Q: The target is a putative bacterial nucleotidyltransferase: MATETAIPGLSAELTSQLREELAKHPAISKAILFGSRAKGNFRPNSDIDLCLIAPELSFNEYLQVADAIDEILFPYSVDLILAHQVENPDVMEHIERVGVVVFQRLPNAG

The starting minibinder is: NKKEKELSKEERIKLITKIFFRRVNAFIDYYEYLKKKVEKGEDATEEFFKEIEEALEKEVEKFLNDLKEVLKQ

The two are predicted to dock like this:
């Protein structure tokens, strides 16, 4: 597994810390990297653009997640959006099709 | 590694400010999302507005405290 390359430009340690934080929040089922880092045309200080699949995530919990991710990834700048708030379904279909899944909660077939 | 990267006072202020504006944009996006739910006949606006107000107050306080800490340096 080449897990240390899951987020282009970040160390495997930082990528792992990010995944551990997302895992703490059961309402988050998936996180999709998009933007320049997903496309491979990023600069070292480019933003990290993440889309969360989390329709049951409250706004307060969203803010807690955003704050925790900023703490982990400082001084990188993180743009964190919620999939269910994206108005244009074509935009979401594009993100899901060409984005890079960086966190996927294991399905509990039960 | 955060400890190995030195940021100037100016760079820290810019980053703290950038993060705060992201939170403001998230409040705007959430407000627009709630508006659309009300337009579709869902009735929960008063409870959701209270949640937004409380969250915004916390984010403003955090921003001011972070800024004060950097300016003390």
């Amino acid at each position: 597994m080449a897990t240390e390359t899951a987020i282009p430009g970040l160390s495997a340690e930082l990528t792992s810390q990010l995944r551990e934080e997302l895992a703490k929040h059961p309402a988050i089922s998936k996180a999709i990297l998009f933007g320049s880092r997903a496309k491979g045309n990023f600069r070292p200080n480019s933003d990290i653009d993440l889309c969360l699949i989390a329709p049951e995530l409250s706004f307060n919990e969203y803010l807690q997640v955003a704050d925790a991710i900023d703490e982990i990834l400082f001084p990188y700048s993180v743009d964190l959006i919620l999939a269910h708030q994206v108005e244009n379904p074509d935009v979401m279909e594009h993100i899901e099709r060409v984005g890079v899944v960086v966190f996927q909660r294991l399905p509990n077939a039960g | 590694n955060k400890k190995e990267k030195e940021l100037s006072k100016e760079e820290r202020i810019k980053l703290i400010t950038k993060i705060f504006f992201r939170r403001v944009n998230a409040f705007i996006d959430y407000y627009e999302y709630l508006k659309k739910k009300v337009e579709k006949g869902e009735d929960a606006t008063e409870e959701f507005f209270k949640e937004i107000e409380e969250a915004l107050e916390k984010e403003v306080e955090k921003f001011l405290n972070d800024l004060k800490e950097v300016l003390k340096q």

A: Structures and binding changes alike come from a computer model's assessment of each variant, not from measurement.

Q: With this binder as the template, what about arginine in place of Leu7, tyrosine in place of Arg23 and phenylalanine in place of Tyr30?

A: Leu7 touches target Phe74, Arg23 salt-bridges target Asp67 and Asp70, and Tyr30 meets target Phe59 and Gln85. Computed binding goes down sharply, leaving no reliable pose. Losing the salt bridges may contribute.

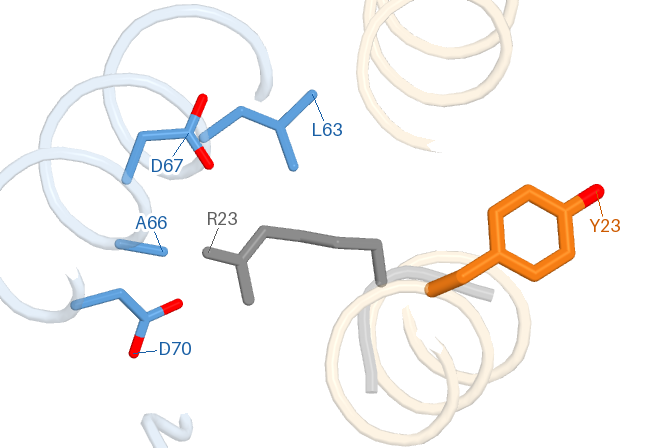
Tyrosine (new, orange) in place of Arg23 (old, gray), near target Asp67 and Asp70 (blue). Each close-up shows one of several predicted models, with close polar atoms joined by dashes; the text counts only contacts that most of the models share.

Q: And alanine in place of Leu7, methionine in place of Arg23 and phenylalanine in place of Tyr30?

A: The same contacts are at stake. Again computed binding goes far down, with placement uncertain. Methionine, like tyrosine, lacks the charge those aspartates probably favor.

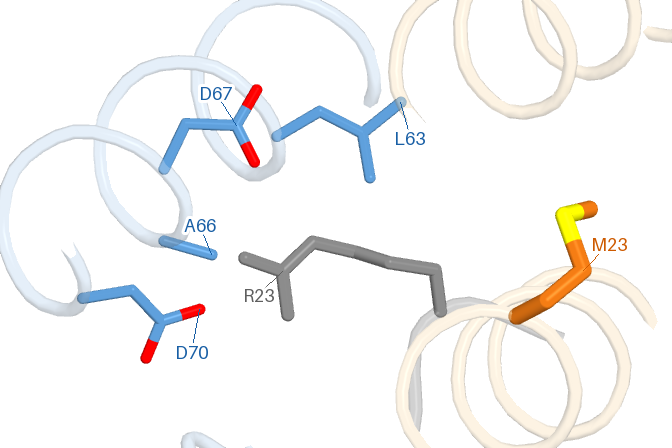
Methionine in place of Arg23, near target Asp67 and Asp70.

Q: What about glutamate in place of Ala26, leucine in place of Tyr30 and lysine in place of Glu51?

A: Ala26 rests against target Tyr62, Tyr30 against target Phe59 and Gln85, and Glu51 grazes target Asn60. Computed binding goes down steeply. No dependable structure emerges, but glutamate may crowd alanine's spot.

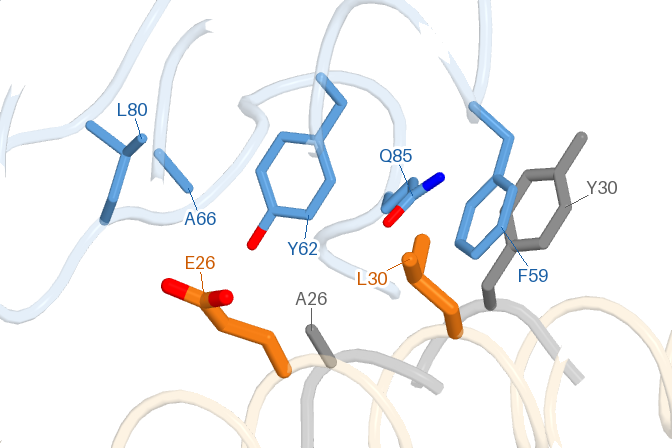
Leucine and glutamate in place of Tyr30 and Ala26, near target Phe59 and Tyr62.

Q: Arginine in place of Lys2 and phenylalanine in place of Arg22?

A: Lys2 has no stable partner, while Arg22 salt-bridges target Asp47 and hydrogen-bonds target Ser77 and the Val78 backbone. Computed binding goes far down, without a clear pose, plausibly because phenylalanine cannot supply those bonds.

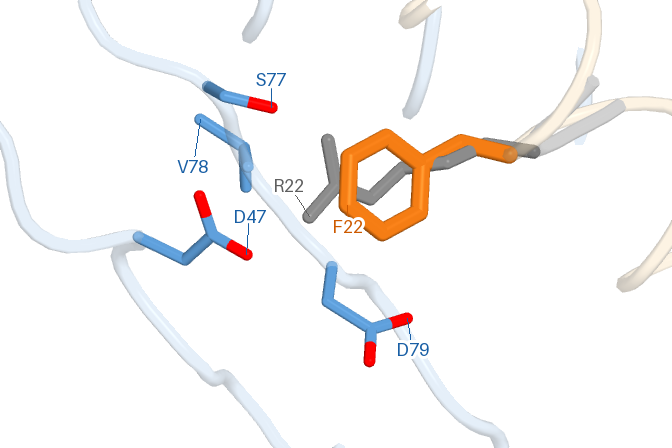
Phenylalanine in place of Arg22, near target Asp47, Ser77 and Val78.

Q: Methionine in place of Lys18 and glutamine in place of Ile19?

A: Lys18 pairs with target Asp47, and Ile19 touches target Asp70. Computed binding goes up, making this the template. In a shifted pose, Met18 lies against target Phe74 and Gln19 hydrogen-bonds the target's Asp67 backbone. Either may help offset binder Arg22 releasing target Asp47 and its bond to Ser77.

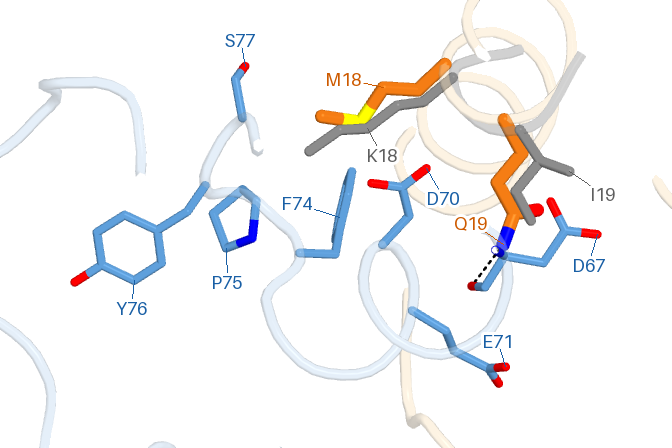
Methionine and glutamine in place of Lys18 and Ile19, near target Asp67, Asp70 and Phe74.

Q: How about aspartate in place of Glu11 and arginine in place of Tyr30?

A: The old residues touch target Phe74 and Phe59, respectively. Computed binding holds about level, and the template stays. Both contacts survive, which may explain the tolerance.

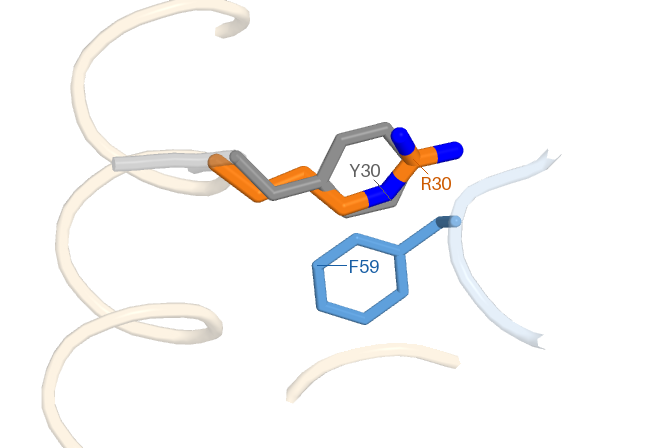
Arginine in place of Tyr30, near target Phe59.

Q: Isoleucine in place of Phe27 and phenylalanine in place of Ala55?

A: Phe27 meets target Phe59 and Leu63; Ala55, on the second helix, makes no lasting contact. Computed binding goes up, and this design becomes the template. Ile27 retains target Phe59, while Phe55 reaches target Phe59, Asn60 and Leu63. Together they probably cover this largely hydrophobic patch better.

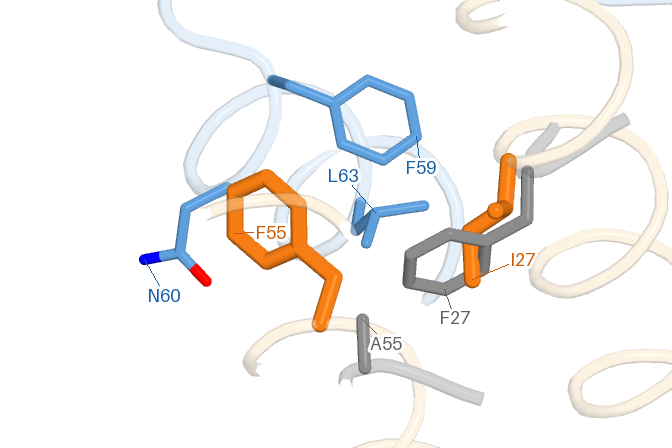
Isoleucine and phenylalanine in place of Phe27 and Ala55, near target Phe59, Asn60 and Leu63.

Q: Valine in place of Glu11, glutamine in place of Arg22 and arginine in place of Tyr33?

A: Glu11 touches target Phe74, Arg22 now pairs with target Asp70, and Tyr33 meets target Gln85. Computed binding goes down heavily, with no trustworthy pose. Arg22's lost charge is one suspect.

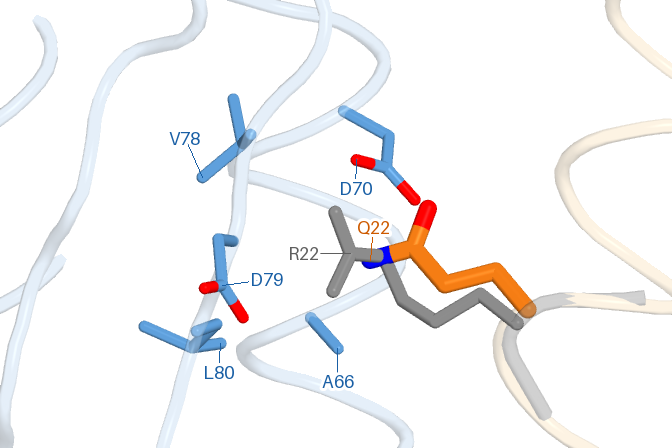
Glutamine in place of Arg22, near target Asp70 and Val78.

Q: Phenylalanine in place of Gln19, with arginine in place of Tyr33?

A: Gln19 hydrogen-bonds target Asp67, and Tyr33 leans on target Gln85. This sends computed binding far down. Placement is unresolved, though phenylalanine may suit the acidic surroundings poorly.

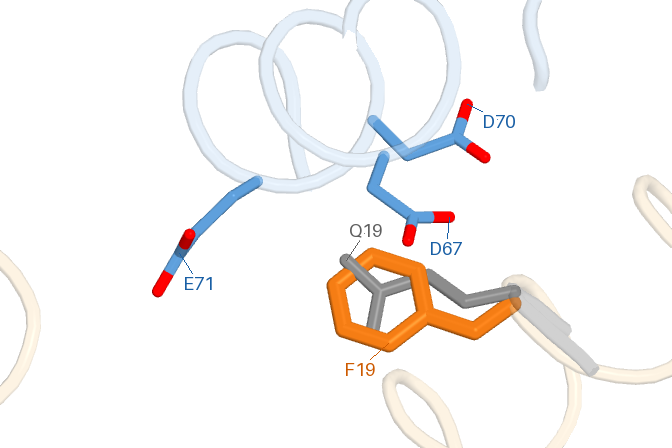
Phenylalanine in place of Gln19, near target Asp67, Asp70 and Glu71.

Q: Asparagine in place of Leu7, and leucine in place of both Arg23 and Lys36?

A: Leu7 touches target Phe74, Arg23 now bonds to the target's Leu63 backbone, and Lys36 pairs with target Glu87. Computed binding goes down sharply, with no settled pose. Removing two positive charges beside an acidic surface may hurt.

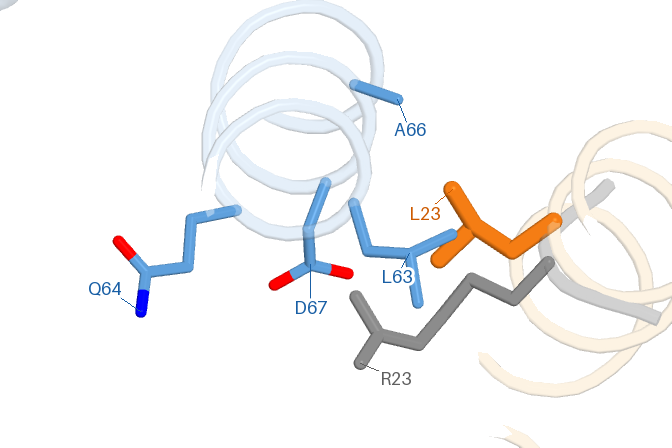
Leucine in place of Arg23, near target Leu63 and Asp67.

Q: What about proline in place of Glu11, isoleucine in place of Leu15 and leucine in place of Phe55?

A: Glu11 and Leu15 share target Phe74, and Phe55 covers the target's Phe59 patch. Computed binding goes down. Pro11 and Ile15 still touch target Phe74, but binder Leu7 loses it and Leu55 has no stable partner, suggesting poorer hydrophobic coverage.

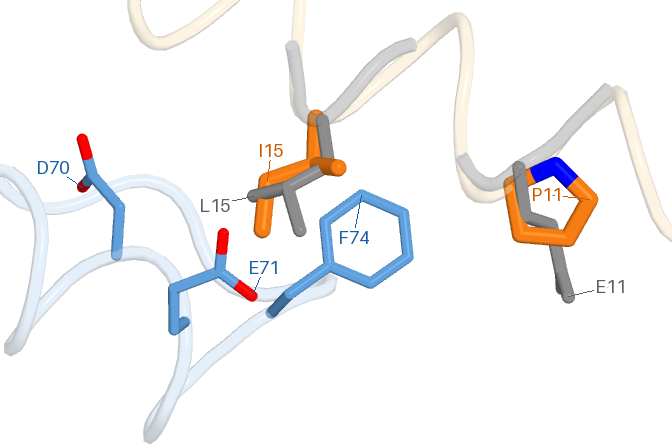
Isoleucine and proline in place of Leu15 and Glu11, near target Glu71 and Phe74.

Q: Tryptophan in place of Lys14 and leucine in place of Tyr33?

A: Lys14 touches target Phe74, and Tyr33 target Gln85. Here computed binding goes down. Trp14 keeps its partner, but Leu33 does not, and binder Arg22, Lys36 and Phe55 lose some packing. Leucine may lack the necessary reach.

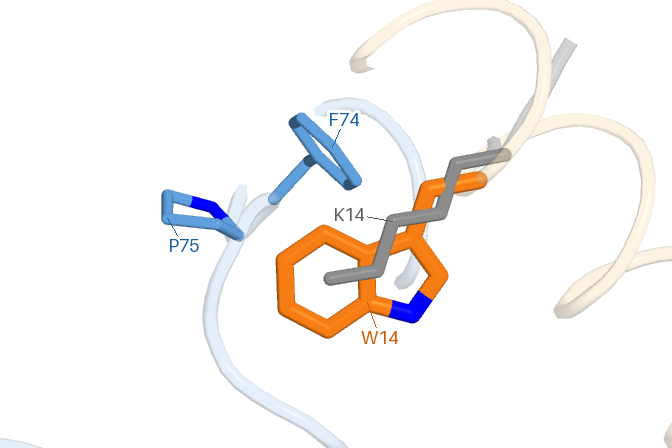
Tryptophan in place of Lys14, near target Phe74 and Pro75.

Q: Phenylalanine in place of Leu7 and aspartate in place of Arg23?

A: The originals contact target Phe74 and Leu63, respectively. Computed binding goes far down, leaving the pose uncertain. Target Asp67 may repel the new aspartate.

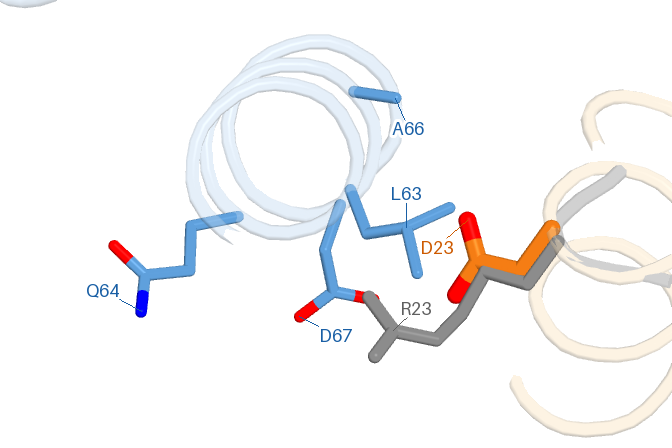
Aspartate in place of Arg23, near target Leu63 and Asp67.

Q: Tyrosine in place of Arg22 and isoleucine in place of Arg23?

A: These arginines hold target Asp70 and the backbone at target Val78 and Leu63. Computed binding goes down steeply, with no credible pose, probably through losing their charges and hydrogen bonds.

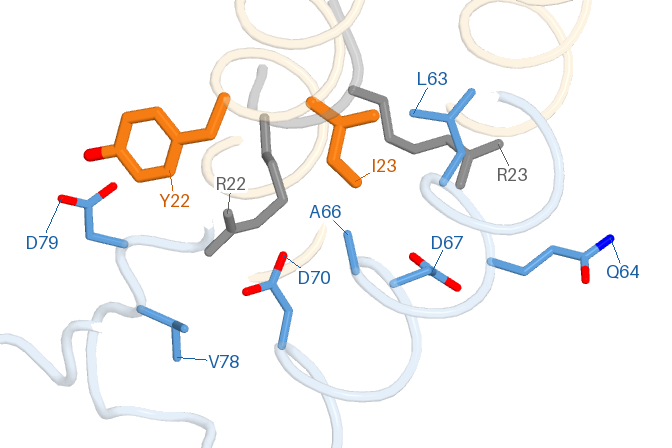
Tyrosine and isoleucine in place of Arg22 and Arg23, near target Leu63, Asp70 and Val78.

Q: Tyrosine in place of Ala26 and lysine in place of Tyr30?

A: Both originals touch target Phe59, and Ala26 also meets target Tyr62. Computed binding goes far down, and placement is unclear. Since an earlier design tolerates arginine at binder position 30, crowding at 26 seems the likelier cause.

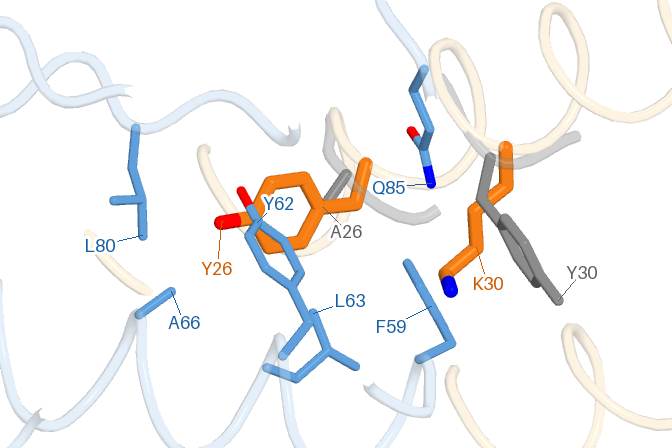
Tyrosine and lysine in place of Ala26 and Tyr30, near target Phe59 and Tyr62.

Q: Leucine in place of Lys3, arginine in place of Ile16 and lysine in place of Asp66?

A: Lys3 hydrogen-bonds the target's Phe74 backbone; the others lack regular partners. Computed binding goes up, giving a new template. The pose shifts: Leu3 rests on target Pro75 and Tyr76, Arg16 and Lys66 both salt-bridge target Glu71, and Arg22 regains target Asp47. Packing and charge pairing may both contribute.

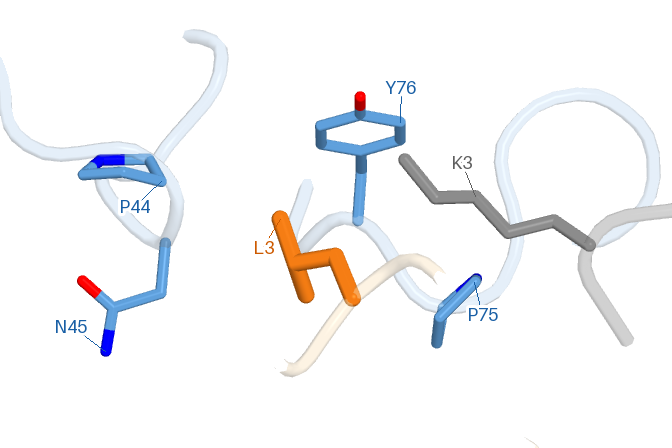
Leucine in place of Lys3, near target Pro75 and Tyr76.

Q: How about tyrosine in place of Arg23 and phenylalanine in place of Tyr33?

A: Arg23 again bridges target Asp67 and Asp70, while Tyr33 touches target His84 and Gln85. Computed binding goes down sharply. The binder moves, leaving Tyr23 against target Leu63 and Asp67, and Phe33 against only target Gln85. The missing salt bridges probably matter.

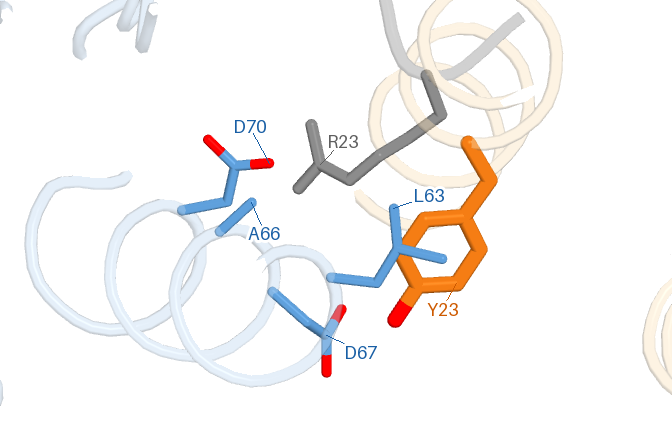
Tyrosine in place of Arg23, near target Leu63, Asp67 and Asp70.

Q: Tyrosine in place of Phe20, arginine in place of Tyr33 and leucine in place of Lys62?

A: Phe20 has no consistent partner, Tyr33 meets target His84 and Gln85, and Lys62 pairs with target Asp67. Computed binding goes far down, although Arg33 gains a salt bridge to target Glu87. Losing Lys62's bridge, plus some packing on target Phe59 and Phe74, may outweigh it.

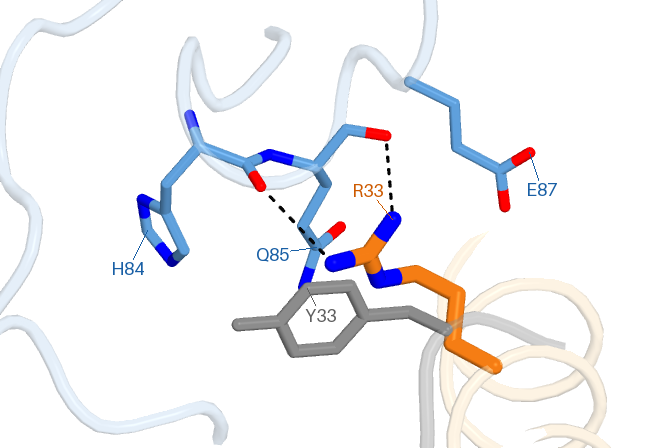
Arginine in place of Tyr33, near target His84, Gln85 and Glu87.

Q: Methionine in place of Phe55 and proline in place of Glu59?

A: Phe55 spans target Phe59, Asn60 and Leu63; binder Glu59 sits near the like-charged target Asp67. Computed binding goes down heavily. Met55 keeps only target Phe59, and Pro59, without a stable contact, may disrupt the second helix.

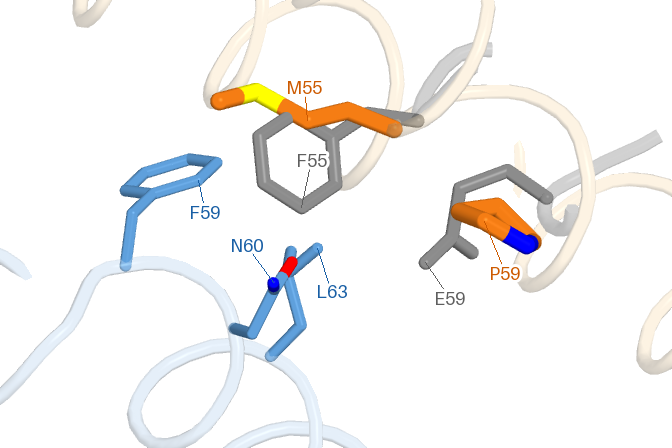
Methionine and proline in place of Phe55 and Glu59, near target Phe59, Asn60 and Leu63.

Q: Which design comes out best?

A: The latest template, with computed binding far above the start. It carries the replacements Leu3, Arg16, Met18, Gln19, Ile27, Phe55 and Lys66: NKLEKELSKEERIKLRTMQFFRRVNAIIDYYEYLKKKVEKGEDATEEFFKEIEEFLEKEVEKFLNKLKEVLKQ

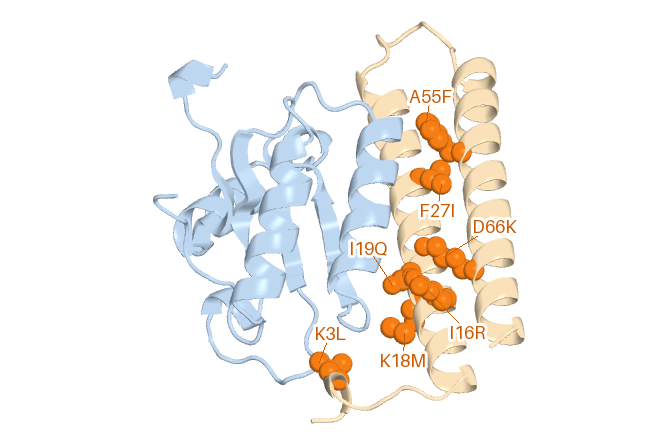
The final complex, with the target pale blue, the binder pale orange and replaced side chains as orange spheres.

Q: What does this target want from a binder?

A: Replacements come in groups, so individual roles are inferred. The predictions favor positive side chains facing the target's acids: binder Arg22 at Asp47, Arg23 at Asp67 and Asp70, Lys62 at Asp67, Arg16 and Lys66 at Glu71, and Lys36 at Glu87. Polar Gln19 on the binder fits beside target Asp70.

They also favor hydrophobic cover on either side: binder leucines 3, 7 and 15 over target Phe74 to Tyr76, and binder Ile27 and Phe55 on the target's Phe59 patch. Small Ala26 on the binder suits target Tyr62, and binder Tyr33 suits target His84 and Gln85.

They disfavor binders that replace Arg22, Arg23 or Tyr33, enlarge Ala26, trade Phe55 for something smaller or put proline within the second helix.